# Editing a minibinder against 1,4-dihydroxy-2-naphthoyl-CoA hydrolase

A helical tyrosine, touched by the starting binder's helix, loop and strand alike, marks this site on 1,4-dihydroxy-2-naphthoyl-CoA hydrolase from Ignavibacteriota. Every structure and binding effect described here is computed, not measured.

Target sequence, possibly one domain of the enzyme: MFTIKRKINFFDCDPAGIIFYSRIFEFCHSAYEEMISSFQIKENYWKNYDYVVPIIHSESEYVKPIKYGDEITINVQVSQLRDSSFELTYTIKKEKVLCSHAKTVHVFVDKKSWKKKEMYKDLKDGLKKHVI

Starting minibinder, 64 residues: MPTFNAKDFADLYKTLQKQLKALAKKDGDPNELHRAFIKAVQEIVDKPLPDGGKPVKIVVDFPL

Here is the predicted structure of the unmutated complex.
């Protein structure tokens, strides 16, 4: 499980001090970026000539409000790991209270052919560390 | 619980798919287009969850 913490700033919120959903999604994506960074992948995962790893599906569920000044914990887990794809789950908690959760499906795609191909070992090995 | 589906943005979705494929042939960042599309859908439905408000679910499909 990969974990980050964030404090909610005034600029993350509407005038009533409640966070925008789009900010929560951006925090989830930032957690994904930090998790990938921890794998120390040889090439630039986000920009290279060989592959791309697009998100083809997401689900976000906003259950409880998150407010200005709250500290949230974002937990990232790999809920499915396949040869050419993986699924991430995100839980967003204030203390121990679930406020939001999300799911994203990622596909490993060859840039030239625009077809799925098997993920390289360094990516697979990194993802295996966070499998449920 | 209300559920919002990205199919309601079919023309935007098709346009982003074309741009993603074109960027994959150039040194662009196709991951930014996927992230930007998902964020744009989140922003369209984006309103604060009020005290006592119902949970909201957002579903986005962006297939290859």
């Amino acid at each position: 499980m990969f974990t980050i913490k964030r404090k909610i700033n005034f600029f993350d919120c509407d005038p009533a001090g409640i966070i925008f959903y789009s900010r929560i999604f951006e925090f989830c994506h930032s957690a994904y970026e930090e998790m990938i960074s921890s794998f120390q992948i040889k090439e630039n995962y986000w920009k290279n000539y060989d592959y791309v790893v697009p998100i083809i599906h997401s689900e976000s569920e906003y259950v409880k409000p998150i407010k200005y000044g709250d500290e949230i914990t974002i937990n990232v887990q790999v809920s499915q790991l396949r040869d050419s794809s993986f699924e991430l789950t995100y839980t967003i908690k204030k203390e121990k209270v679930l406020c939001s959760h999300a799911k994203t499906v990622h596909v490993f795609v060859d840039k030239k052919s625009w077809k799925k191909k098997e993920m390289y070992k360094d990516l697979k090995d990194g993802l295996k560390k966070h499998v449920i | 619980m209300p559920t919002f589906n990205a199919k309601d943005f079919a023309d935007l979705y098709k346009t982003l798919q074309k741009q993603l494929k074109a960027l994959a042939k150039k040194d662009g960042d196709p991951n930014e287009l996927h992230r930007a599309f998902i964020k744009a859908v989140q922003e369209i439905v984006d309103k604060p969850l009020p005290d006592g408000g119902k949970p909201v679910k957002i579903v986005v499909d962006f297939p290859l």

That tyrosine is Y21. The binder's second helix lies against S22, F25 and H29, and its second strand pairs with the target strand running from I56 to Y62. Names like these mean target residues unless marked otherwise, while numbered positions always belong to the binder. Each round edits the running best and is compared with it.

## Round 1: P to T at position 30, F to M at 37, Q to R at 42, D to P at 51

How is binding affected by these edits?

Prediction: Very positively, giving a new running best.

The pose shifts. In the second helix, threonine 30 trades proline's V52 contact for packing and hydrogen bonds with W46 and V53. Methionine 37 reaches F25 and I55, where phenylalanine had no steady partner. Arginine 42 gives up S22 and Y62 for a salt bridge with E26, despite the nearby positive R23. In the following loop, proline 51 rests on D14, replacing a salt bridge to K67. No single edit can take the credit.

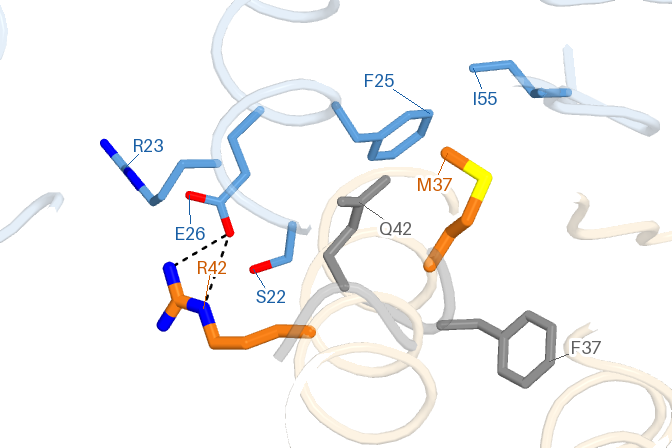
Q to R at 42 and F to M at 37 near S22, R23, F25, E26 and I55, with the old binder laid onto the new pose, old side chains gray, new ones orange and target residues blue. These views use one predicted model apiece and draw its polar contacts as dashes; some don't hold up in repeat predictions, and the text doesn't count them.

## Round 2: G to Y at position 52, G to E at 53, F to M at 62, L to V at 64

Is this variant worth pursuing for binding?

Prediction: No, it binds far worse.

The loop glycines only graze the target, and their replacements find no firm hold, while position 54 loses its backbone hydrogen bond to Y21. In the tail, methionine 62 keeps the I56 contacts, but the shorter valine 64 lets go of P54, I56 and V109. Lost loop flexibility and lost hydrophobic reach may both matter.

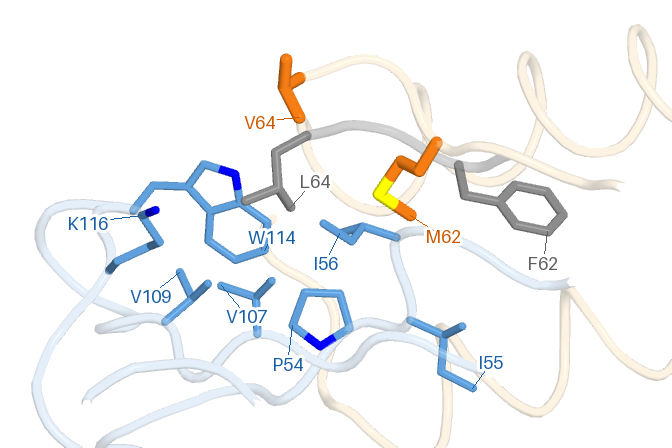
L to V at 64 and F to M at 62, with P54, I56, V109 and W114.

## Round 3: L to I at position 33, V to F at 56, I to L at 58

Is this a gain-of-affinity combination?

Prediction: No, it reduces affinity.

Isoleucine 33 in the second helix adds P54 to its V52 contact, and phenylalanine 56 in the strand adds packing against Y62. However, strand position 58 and loop position 49 both lose Y21. The aromatic ring may crowd that neighborhood, though nothing isolates it.

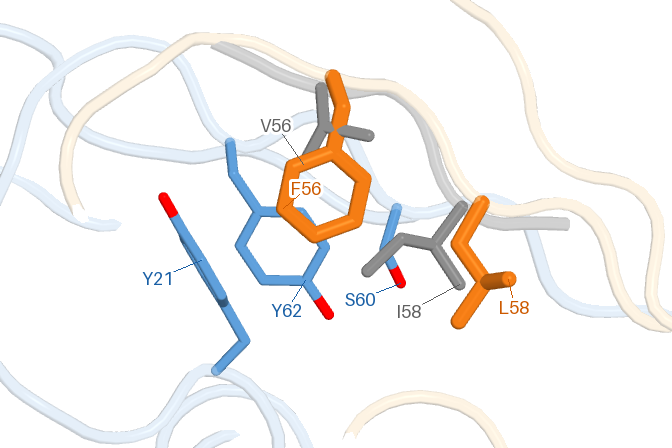
V to F at 56 and I to L at 58, with Y21, S60 and Y62.

## Round 4: V to I at position 59

Any binding benefit from this edit?

Prediction: Yes, a benefit, and it joins the running best.

Either side chain at this strand position merely brushes H57, S58 and E59. Position 41 gains a contact with S22, but the local contacts do not explain the improvement.

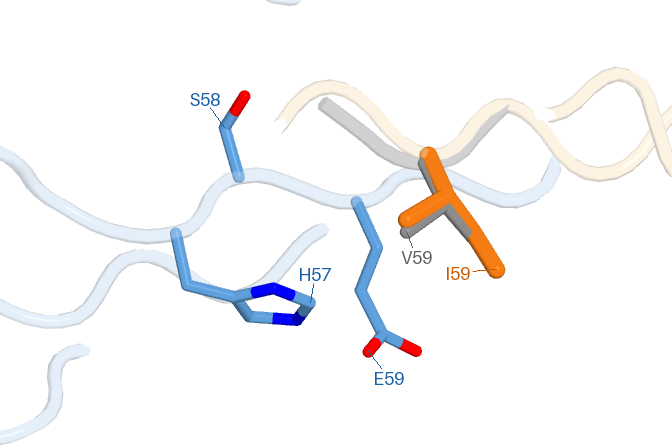
V to I at 59, beside H57, S58 and E59.

## Round 5: G to A at position 28, D to S at 29, V to I at 56

Are these edits likely to harm binding?

Prediction: No, they are likely beneficial, and all are carried forward.

Between the helices, position 28 still only skims V52 and K111. Serine 29 stays against K47 but gives up aspartate's salt bridges to K47 and K111, so those appear dispensable. In the strand, isoleucine 56 keeps the Y21 packing and Y62 backbone pairing. Its extra carbon may fit more snugly, but the source of the gain is unresolved.

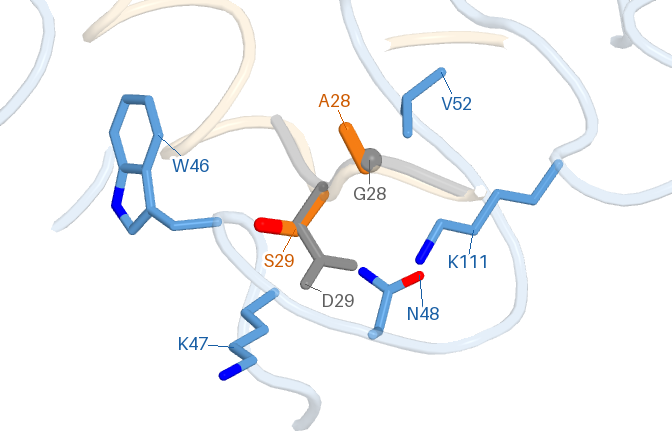
D to S at 29 and G to A at 28, with W46, K47, V52 and K111.

## Round 6: V to A at position 45

How does this edit affect binding?

Prediction: Very negatively, so valine stays.

From the second helix, valine touches both Y21 and S22, whereas alanine reaches only S22. Position 46 also loses a hydrogen bond to the S22 backbone. Trimming two methyl groups probably leaves a gap against the tyrosine ring.

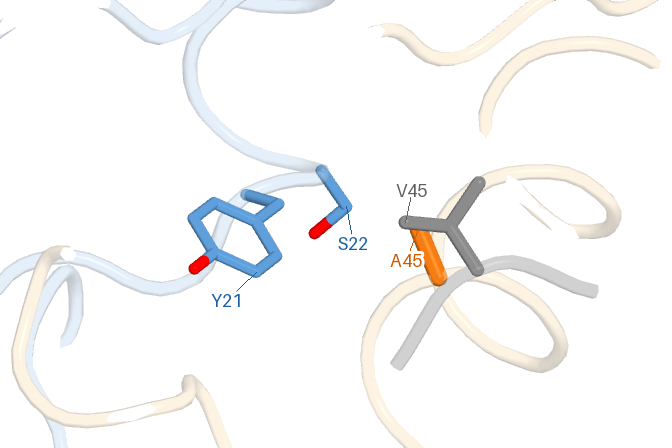
V to A at 45, beside Y21 and S22.

## Round 7: I to L at position 38, I to G at 59, D to E at 61

Does this variant merit pursuing for binding?

Prediction: No, it binds much worse and is dropped.

Leucine 38 in the second helix keeps E26 and H29 and adds F25. In the strand, glycine 59 loses its light contacts, and glutamate 61 loses aspartate's hydrogen bond and packing with H57. Glycine tends to destabilize strands, and glutamate may be too long here.

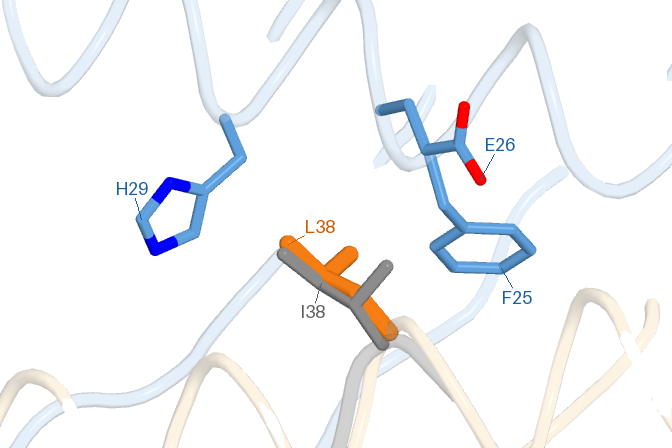
I to L at 38, with F25, E26 and H29.

## Round 8: L to M at position 49

Is this a gain-of-affinity substitution?

Prediction: No, affinity falls, and leucine stays.

Both side chains reach from the loop to Y21, and position 57 even gains a salt bridge with E61. The contacts leave the loss unexplained, though branched leucine may sit more firmly on the ring than flexible methionine.

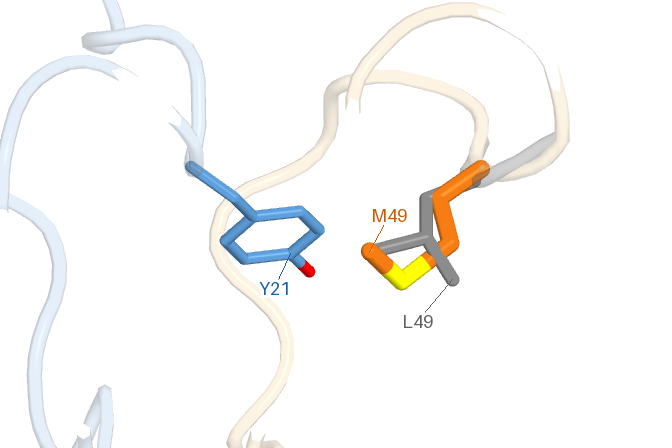
L to M at 49, beside Y21.

## Round 9: R to N at position 42

Does binding benefit from this edit?

Prediction: No, it is a large liability, so arginine stays.

Asparagine at this helix position removes the like-charge encounter with R23, touches S22 and hydrogen bonds to E26. It cannot form arginine's salt bridge, however, which suggests that pairing with E26 outweighs repulsion from R23.

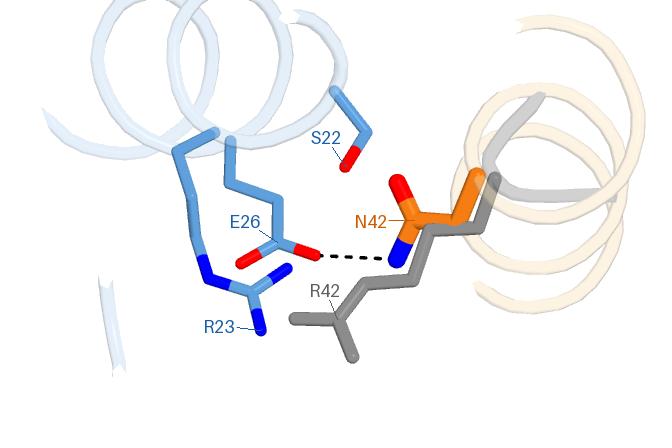
R to N at 42, with S22, R23 and E26.

## Round 10: S to P at position 29, K to N at 57, I to A at 58

Is this combination likely to be harmful to binding?

Prediction: Yes, very harmful, and it is discarded.

The variant has no reliable placement, so its contacts cannot be read. In the running best, loop serine 29 touches K47, strand lysine 57 pairs with E59, and isoleucine 58 lies against Y21 and F25. Removing both a charge and hydrophobic bulk plausibly undermines the strand.

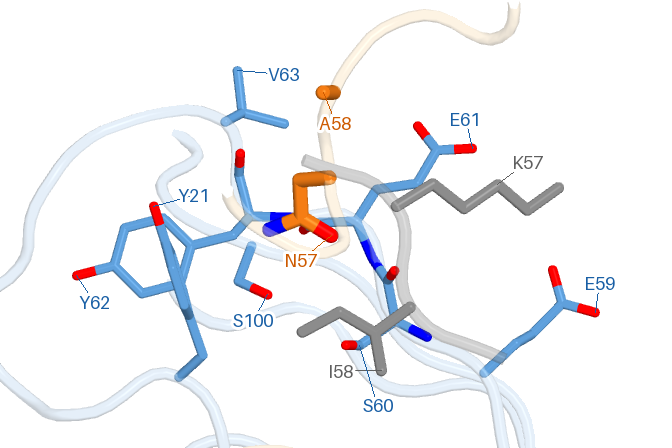
I to A at 58 and K to N at 57, laid onto the earlier pose near Y21, E59, S60 and E61.

## Round 11: M to R at position 1, P to Q at 55, I to M at 56, V to I at 60

What do these edits do to binding?

Prediction: They affect it negatively, and none is kept.

Terminal arginine 1 adds a salt bridge to its E61 contact, and loop glutamine 55 settles against V63, which proline only grazed. Strand positions 56 and 60 keep their backbone pairing with Y62 and S58, and 56 still touches Y21. These contacts do not account for the decline.

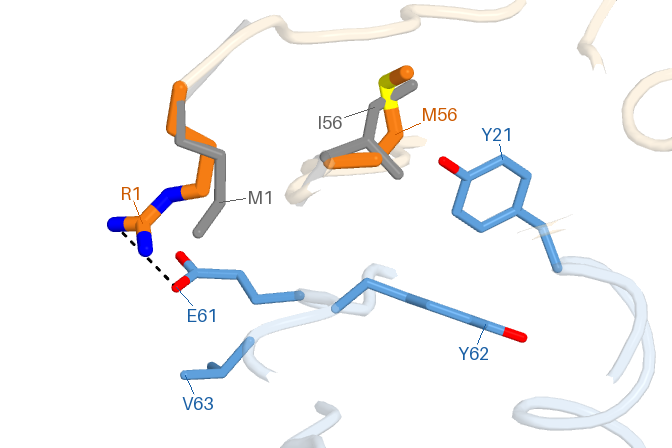
I to M at 56 and M to R at 1, with Y21, E61, Y62 and V63.

## Round 12: T to W at position 30, D to L at 46, I to Y at 59, F to I at 62

Is this variant worth taking further for binding?

Prediction: No, it binds far worse.

No trustworthy pose emerges. In the second helix, tryptophan may be too large for threonine's place against W46 and V53, and leucine cannot reproduce aspartate's hydrogen bonds to S22 or salt bridge with R23. The edits at 59 and 62, along the paired strand and tail, further blur the cause.

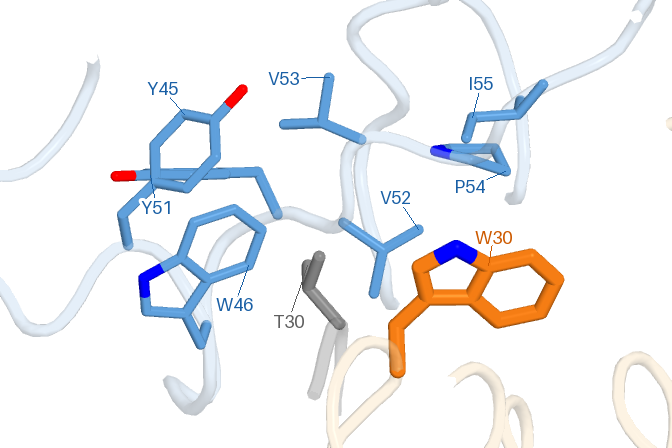
T to W at 30, with Y45, W46, V52 and V53.

## Round 13: T to M at position 30, P to L at 50, K to Y at 54

Do these edits bring a gain in affinity?

Prediction: No, they sharply reduce it and are set aside.

Methionine 30 adds Y45 and V52 at the helix start, but loses threonine's hydrogen bond to the V53 backbone. In the loop, leucine 50 loses a faint Y21 contact, while tyrosine 54 trades a backbone hydrogen bond to Y21 for packing on Y21 and Y62 through P65. Broader contact may not repay lost polar anchoring.

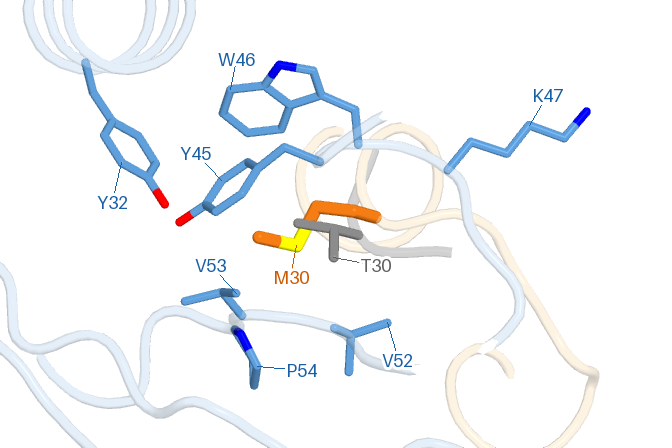
T to M at 30, with Y45, W46, V52 and V53.

## Round 14: L to A at position 23

Is there any binding benefit here?

Prediction: None. The edit is a serious liability, so leucine stays.

Neither side chain at this first-helix position steadily touches the target. Yet position 42 loses packing with R23 and E26, and position 45 loses S22. Leucine may support the binder's own fold, holding the second helix in place.

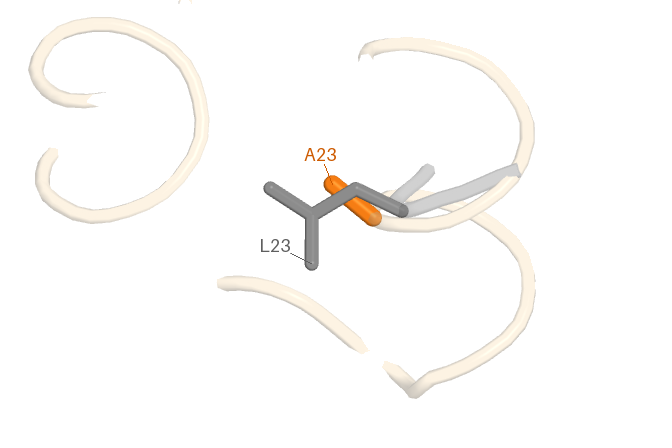
L to A at 23, with no target residue close enough to draw.

## Round 15: A to W at position 24, R to H at 42, P to W at 50

Is binding likely to suffer from these edits?

Prediction: Yes, harm is likely, and the running best stands.

Tryptophan 24 in the first helix adds V52, P54 and V109 to its W114 contact. Loop tryptophan 50 reaches D14, P15 and F20. Histidine 42, like asparagine earlier, offers E26 a hydrogen bond instead of a salt bridge, a loss the added bulk may fail to offset.

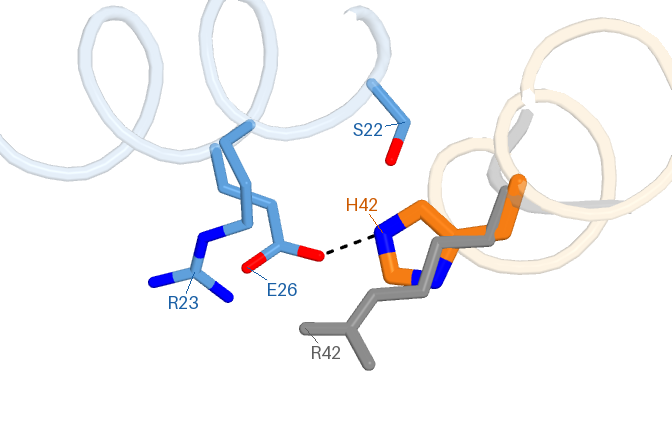
R to H at 42, with S22, R23 and E26.

## Round 16: F to P at position 62

How does binding respond to this edit?

Prediction: Very negatively, so phenylalanine stays.

Proline at this tail position touches I56 but loses the backbone hydrogen bond to it. Lacking an amide hydrogen, it probably frays the end of the strand pairing. Helix contacts with V52, Y32 and E26 also slip.

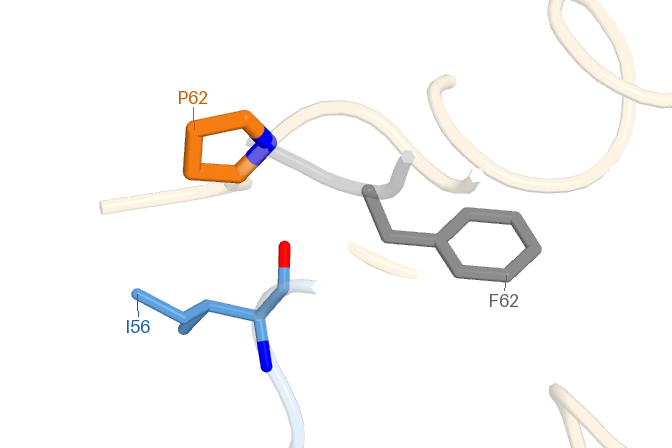
F to P at 62 beside I56, with the old binder laid onto the new pose.

## Round 17: D to A at position 27, R to H at 42, D to W at 46, F to M at 62

Is this combination worth pursuing for binding?

Prediction: No, it binds much worse and is not kept.

The binder cannot be placed with confidence. The edits remove the charges that pair loop position 27 with K111, and helix positions 42 and 46 with E26 and R23. That seems a likelier cause than methionine 62, which preserved the tail's pairing earlier.

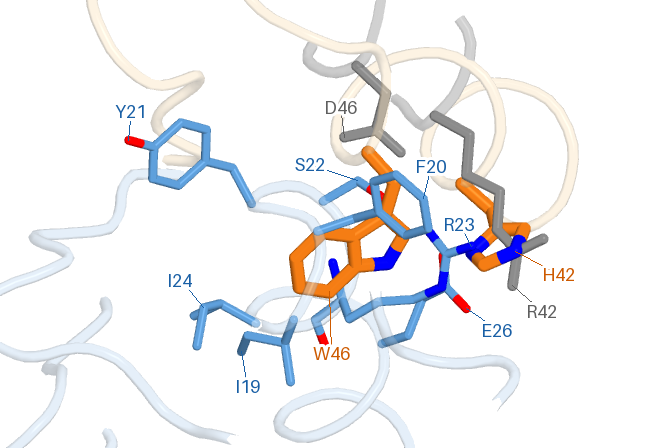
D to W at 46 and R to H at 42, laid onto the earlier pose near F20, S22, R23 and E26.

## Round 18: L to F at position 20, P to A at 48, I to L at 58

Is this a gain-of-affinity set of edits?

Prediction: Yes, affinity improves, and all are carried forward.

Positions 20 and 48, in the first and second helices, have no steady target contact before or after. Leucine 58 keeps Y21, F25 and the S60 backbone pairing, so its loss of Y21 in round 3 seems context dependent. Positions 42 and 46 shed some contacts, leaving the gain unexplained by the interface. A better-supported fold is one possibility.

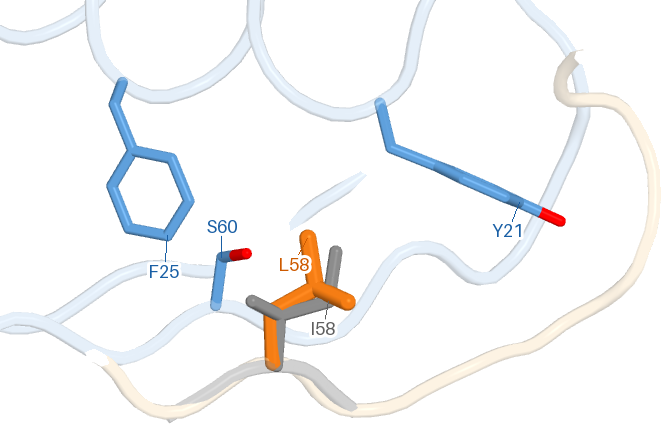
I to L at 58, with Y21, F25 and S60.

## What this target wants

The best design combines rounds 1, 4, 5 and 18. It has a confidently modelled interface and is predicted to bind far better than the start.

Final sequence: MPTFNAKDFADLYKTLQKQFKALAKKDASTNELHRAMIKAVREIVDKALPPGGKPIKLIVDFPL

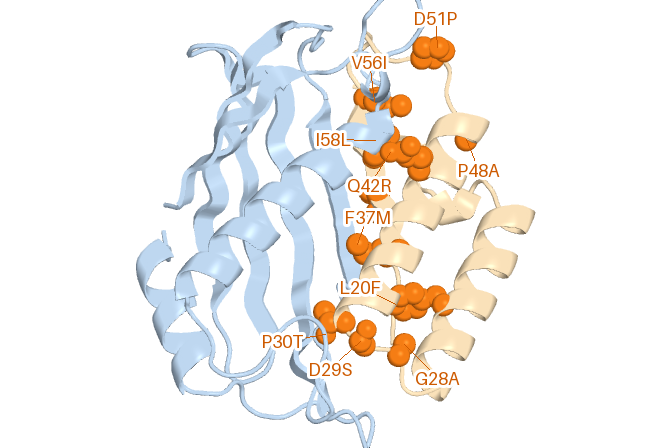
The final complex, with the target pale blue, the binder pale orange and side chains that differ from the start as orange spheres.

The predictions favor medium-sized, branched hydrophobic side chains around Y21: valine at 45, leucine at 49, isoleucine at 56 and leucine at 58. They also favor unbroken backbone pairing from positions 56, 58, 60 and 62 to Y62, S60, S58 and I56, with isoleucine at 59.

Among polar contacts, arginine 42 opposite E26 has the most direct support. Grouped edits suggest keeping threonine 30 against W46 and V53, and aspartates at 27, 46 and 61 for K111, R23 and H57. They similarly favor leucine 64 on the hydrophobic patch around P54 and I56.

The predictions argue against shrinking positions 23 or 45, neutralizing 42 or placing proline at 62. Variants that add bulky aromatics directly against the target also fare poorly, even when they touch more of it.